Interviewer: A tryptophan flanked by positive side chains marks this site on a pyridoxamine 5'-phosphate oxidase N-terminal domain-containing protein from Mycobacteriales.

The target is: MSETVGAIAESTYVMLTTYRKNGTAVPTPLWAARDGDDLVMWTVGDSWKVKRLRRDNRVLVQTCDARGKKTSGPEVAGIGEVIDDSSRAADLIVKKYGILGRLTVWGSRIRRGADATVEIRVRDVV

The starting 72-residue minibinder is: QLTLKEITEAIILNIIDDMDAKFGVLLEDLDNPNVKPPTDSPDDIDEYDKKEFKMYIKMYKFFKRLRDILEQ

This is the structural model for those sequences.
Amino acid sequence: MSETVGAIAESTYVMLTTYRKNGTAVPTPLWAARDGDDLVMWTVGDSWKVKRLRRDNRVLVQTCDARGKKTSGPEVAGIGEVIDDSSRAADLIVKKYGILGRLTVWGSRIRRGADATVEIRVRDVV
Amino acid sequence: QLTLKEITEAIILNIIDDMDAKFGVLLEDLDNPNVKPPTDSPDDIDEYDKKEFKMYIKMYKFFKRLRDILEQ
């Protein structure tokens, strides 16, 4: 369990798969960071991936490239919890991604405001 | 050390995230010339800013091409 989370969290990009009402899988690449046994992602709260997660919290995660075209390693299941306070996720992203993380978080706060982003916490990774 | 490849990839990721947020566009549909925002709404209403959408598509294609060059 923790070894699988660690391997996925070491990748620069992680593919997060969420589901439409009709069961259709929707893969989206995101930055992700490890927090204990969980994967943590930071994204726009008013987005379709978050809307899908609030309805159906099943997720798949897998390592990928920046476009989500080249996937590698195991595709693993988990539970994606949306947490409206994104401060922990932002801190973890800044720590993992360095200057690019800082610029991305700071730029988002300027453009959208700090309340516009959420944390996605992937738990119970199997 | 921050490379042009890393900067380009971060830009692409942010464009993809914005396109999901604003338009709900599937990643695999981004290369389709007829792509338009899908609906997940029960009302199936297809309302979006078409000029802004075309701008995001142009930005995505530009940085995708740049990344493809940098990967060679």

Designer: Every structure and binding outcome here is a computer prediction, not a measurement. Mutations are in the binder, and the partners they touch belong to the target.

Interviewer: The first step combines E9R, D18P and D40A. E9 hydrogen-bonds to Y13, while D18 and D40 form salt bridges with R112 and R20.

Designer: It scores below the start, with no reliable placement. Losing acids probably suits this basic site poorly, and proline may disturb the first helix.

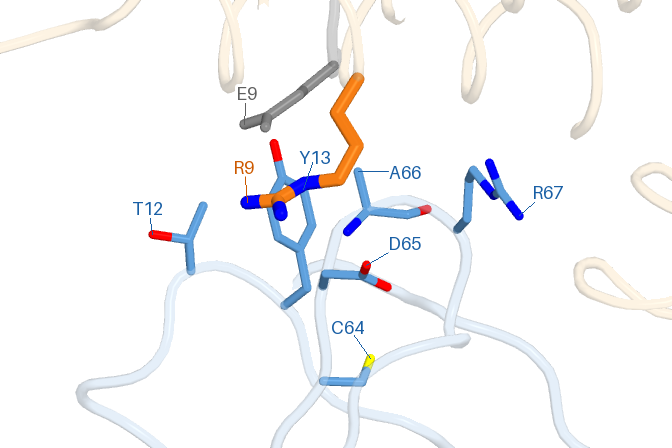
E9R overlaid on the earlier pose near target Y13 and A66, with the old side chain gray, the new orange and target residues blue. These views use one predicted model apiece and draw its polar contacts as dashes; the text counts only contacts that most of the models share.

Interviewer: What about A10E and A21Q? A10 rests against W31 and L100, A21 against V44 and S47.

Designer: A predicted loss, again without a dependable pose. Either spot may lack room for a longer polar side chain.

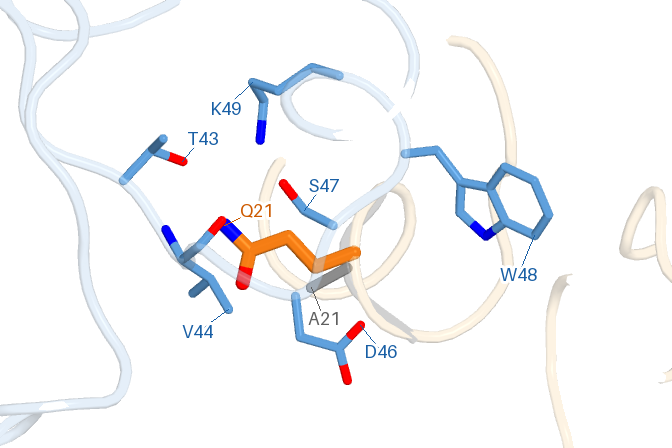
A21Q overlaid on the earlier pose near target V44 and S47.

Interviewer: And L2F with G24A? L2 lies against I99 and L100, and G24 grazes W48.

Designer: The pair ranks lower, and its placement is uncertain. The ring may fit poorly, or the loop may need glycine's flexibility.

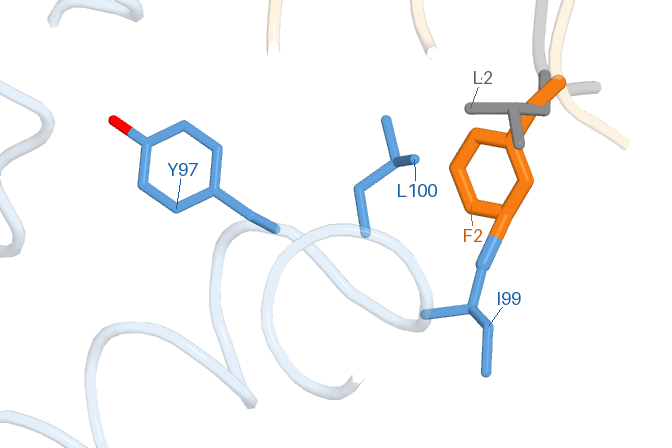
L2F near target I99 and L100.

Interviewer: Next come L27Y and R67L. Loop residue L27 touches P29, R67 and G68, and the binder's own R67, in its second helix, sits against target R67.

Designer: A large predicted gain makes this the current lead. Y27 adds contacts with M15, P27 and T28 and hydrogen-bonds to the G68 backbone. L67 still meets target R67, which now pairs with binder E71. Broader packing and relief of charge repulsion could both contribute.

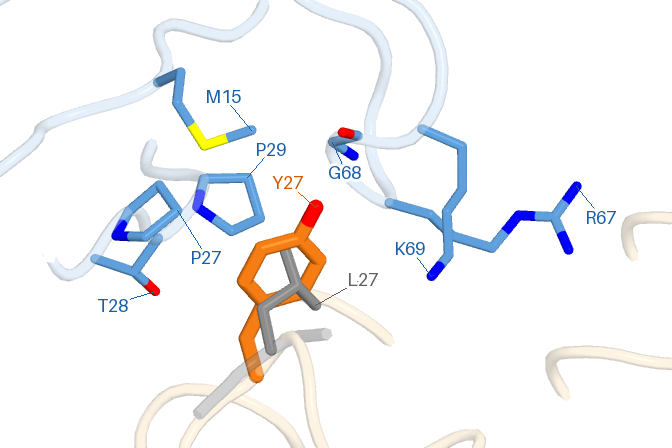
L27Y among target M15, P29 and G68.

Interviewer: How about L2I, D17E and T39G? L2 touches I99 and L100, D17 bonds to T43 and K49, and T39 has no lasting partner.

Designer: It ranks about level, so the current lead stays. I2 and E17 preserve those contacts, as similar chemistry would suggest, and E17's added contact with V44 brings no evident benefit.

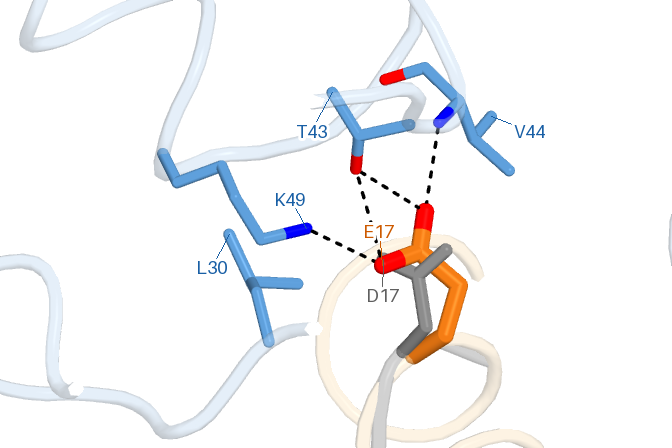
D17E near target T43, V44 and K49.

Interviewer: Take L13Q, Y27S and D68F. L13 nestles among Y13, P29 and W31, Y27 covers the patch around P29, and D68 pairs with target R67.

Designer: That scores far below the current lead. Q13 bonds to the P29 backbone but leaves W31, S27 only skims its patch, and binder positions 68 and 71 lose their salt bridges. Lost hydrophobic packing and charge pairing are both plausible causes.

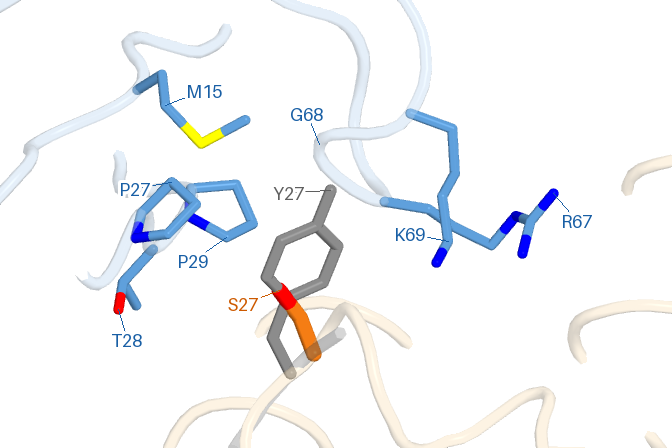
Y27S near target P27, P29 and R67.

Interviewer: What of L2N, D20I and A21W? L2 meets I99 and L100, and A21 meets V44. D20 hydrogen-bonds to the backbone of W48 and K49 and pairs with K49's charge.

Designer: A large predicted loss, with no trustworthy pose. Isoleucine cannot make those bonds, tryptophan may crowd V44, and asparagine seems ill-suited to a greasy patch.

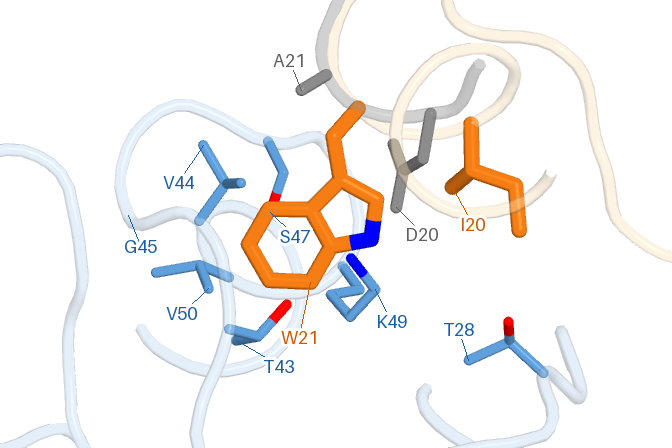
A21W and D20I overlaid on the earlier pose near target V44 and K49.

Interviewer: And just D17E with T39G, changing the partner of T43 and K49 and an unengaged loop residue?

Designer: Essentially no predicted change, and neither is kept. E17 again holds both partners and reaches V44, suggesting that either acid fits.

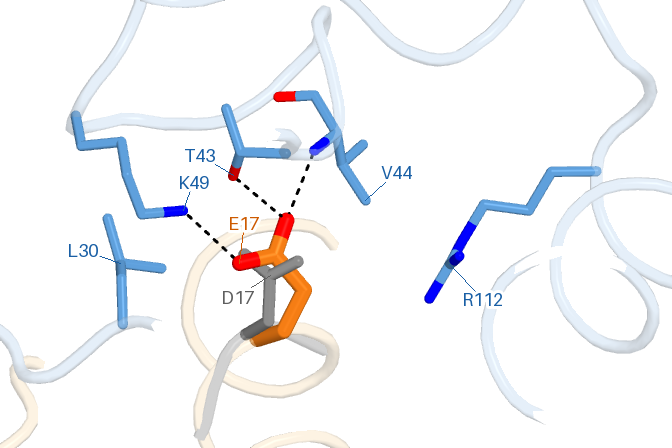
D17E beside target T43, V44 and K49.

Interviewer: Now L26P, P38Q and K64S. L26 leans on V26, P38 has no regular contact, and K64 lies against target R67.

Designer: These are predicted to stabilize the complex, and all carry forward. P26 keeps V26, Q38 brushes W48, and the S64 backbone bonds to R67. Binder E28, T39 and D40 gain P27, W48 and R55, respectively. The loop may settle better, and removing a positive charge near R67 may help.

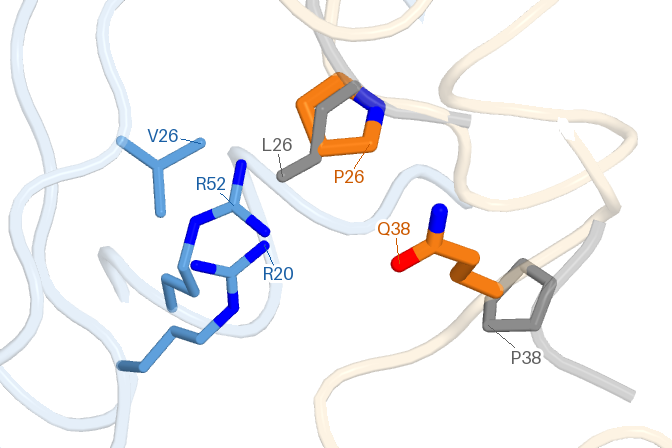
L26P and P38Q with target R20, V26 and R52.

Interviewer: Consider N14H, P26E and S64Q. N14 grazes T104 and R111, P26 touches V26, and S64 bonds to R67.

Designer: This step ranks lower, although H14 gains W31, E26 pairs with R20 and Q64 engages R67 further. Losses elsewhere, including binder D40's bridge to R55, may outweigh those additions.

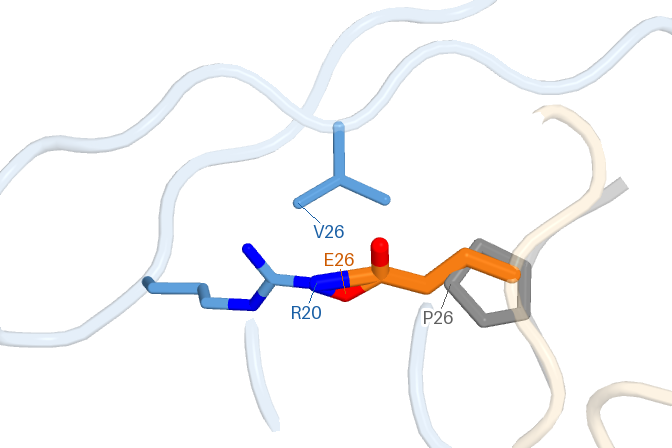
P26E with target R20 and V26.

Interviewer: What happens with L13W, E28M and L67Y? L13 sits among Y13, P29 and W31, E28 on P27, and L67 on target R67.

Designer: They are predicted to destabilize the complex greatly. All three still touch the target, but binder E9 loses its hydrogen bond to Y13, and D20 loses W48. Bulky W13 may displace the first helix.

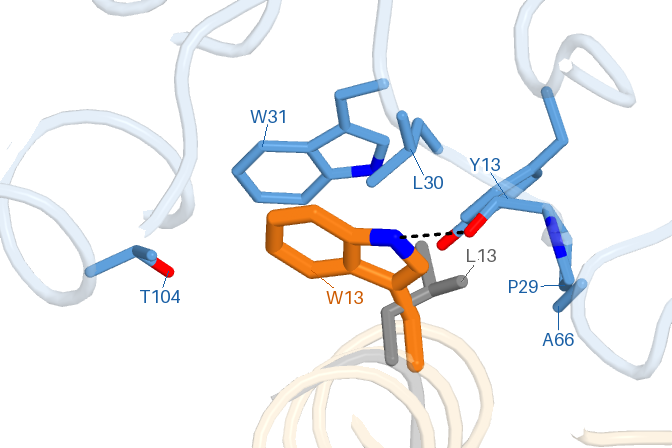
L13W among target Y13, P29 and W31.

Interviewer: And Y27A with D40G? Y27 spans M15, P27 through P29, R67 and G68, while D40 bridges to R52 and R55.

Designer: It scores above the current lead and replaces it. A27 makes only glancing contact and G40 nothing steady, though binder S64 gains a hydrogen bond to R67. The contacts don't readily explain this, but the tyrosine appears dispensable.

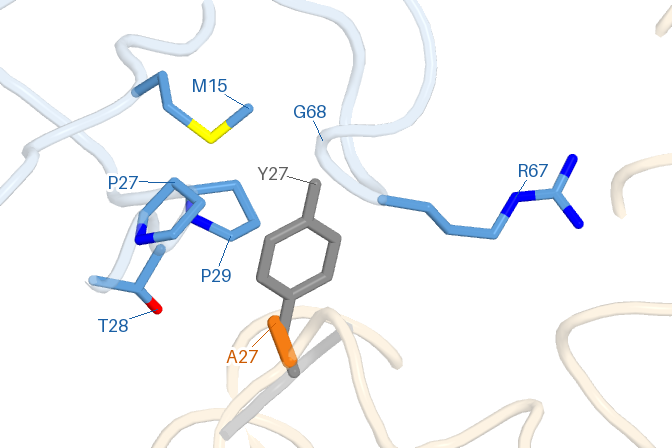
Y27A near target P27, T28 and P29.

Interviewer: Then E6A, A10S and D20K. E6 skims L100, A10 meets W31 and L100, and D20 holds W48 and K49.

Designer: The variant ranks far lower. Positions 6 and 10 keep their contacts, but K20 abandons both partners for T28, close to positive R52. Charge reversal is the likeliest cause.

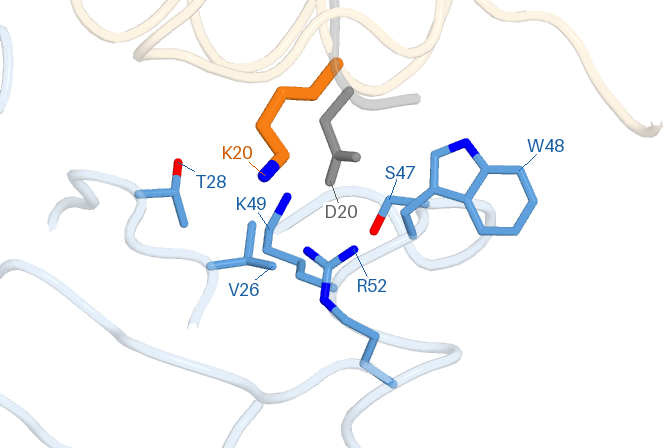
D20K with target T28, K49 and R52.

Interviewer: How do I7V, N14S and Y60R fare? The contacts are light: I7 with L100, N14 with T104, and Y60 with R67 and K69.

Designer: They bring a large predicted loss and no credible placement. Such faint contacts explain little, though target R67 and K69 might repel the new arginine.

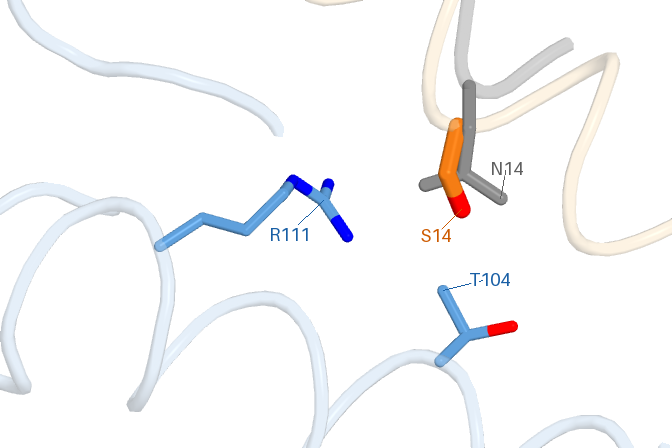
N14S near target T104 and R111.

Interviewer: What about L2I, T39G and G40D? L2 touches I99 and L100, and the others lack steady partners.

Designer: This ranks higher and becomes the current lead. I2 keeps its contacts, and G39 grazes R20 and W48. D40 lies against both, bonds to the K21 backbone and bridges to R52 and R55. Glycine may help the acid settle there, though no variant isolates that effect.

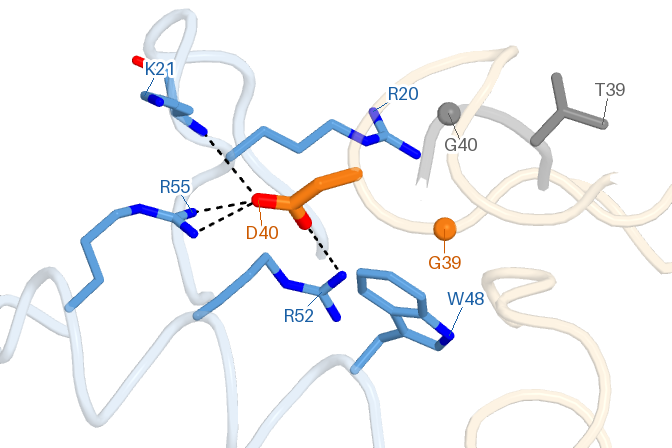
G40D and T39G near target R20, W48, R52 and R55, with the old binder overlaid on the new pose.

Interviewer: Take I7F, I12V and D20L. I7 brushes L100, I12 meets R67, and D20 bonds to W48 and K49.

Designer: A predicted loss. F7 and V12 keep their partners, while L20 has no lasting contact, which points to the missing acid.

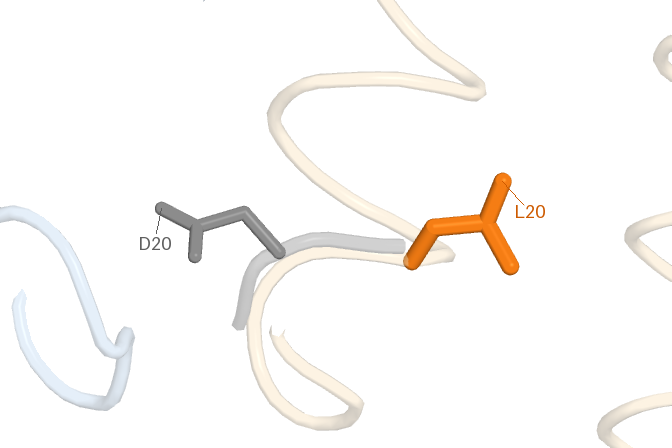
D20L, with the old binder overlaid on the new pose.

Interviewer: And D20Y with G39Y? D20 holds W48 and K49, and G39 skims R20 and W48.

Designer: It scores far below the current lead. Y20 hydrogen-bonds to T18 and R52 but forfeits the backbone bonds and salt bridge. Y39 meets W48, while binder D40 loses its packing there. Either ring could be responsible.

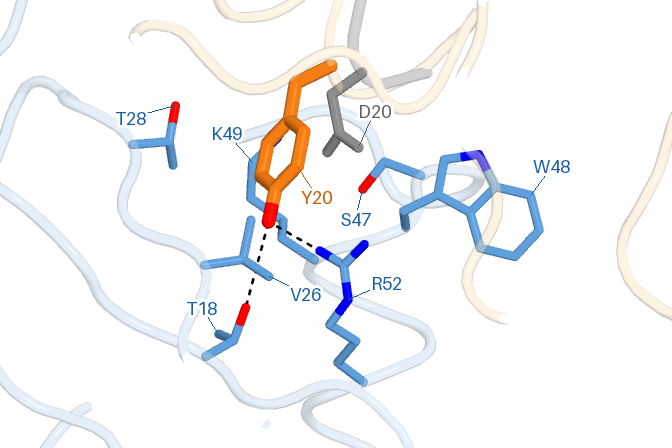
D20Y among target T18, K49 and R52.

Interviewer: Which design ranks highest overall?

Designer: The one carrying L2I, L26P, L27A, P38Q, T39G, K64S and R67L, which scores far above the start: QITLKEITEAIILNIIDDMDAKFGVPAEDLDNPNVKPQGDSPDDIDEYDKKEFKMYIKMYKFFSRLLDILEQ

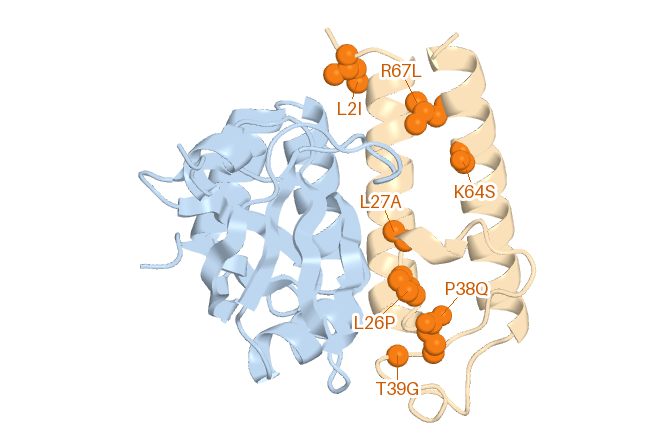
The final complex, with the target pale blue, the binder pale orange and side chains that differ from the start as orange spheres.

Interviewer: So what does this target want from a binder?

Designer: The predictions favor acids facing its positive residues: binder D17 and D20 at K49, D18 at R111 and R112, D40 at R52 and R55, and D68 and E71 at R67. Glutamate also serves at 17, but every variant replacing D20 ranks lower, though always alongside other mutations.

They also favor modestly sized hydrophobic side chains: leucine or isoleucine at 2 against I99 and L100, leucine at 13 among Y13, P29 and W31, and alanine at 10 and 21. Binder E9 adds a hydrogen bond to Y13, and position 27 can be small. They disfavor bulk at 13 and 21, and positive charge at 20 or facing target R67. Extra contacts alone do not assure a predicted gain.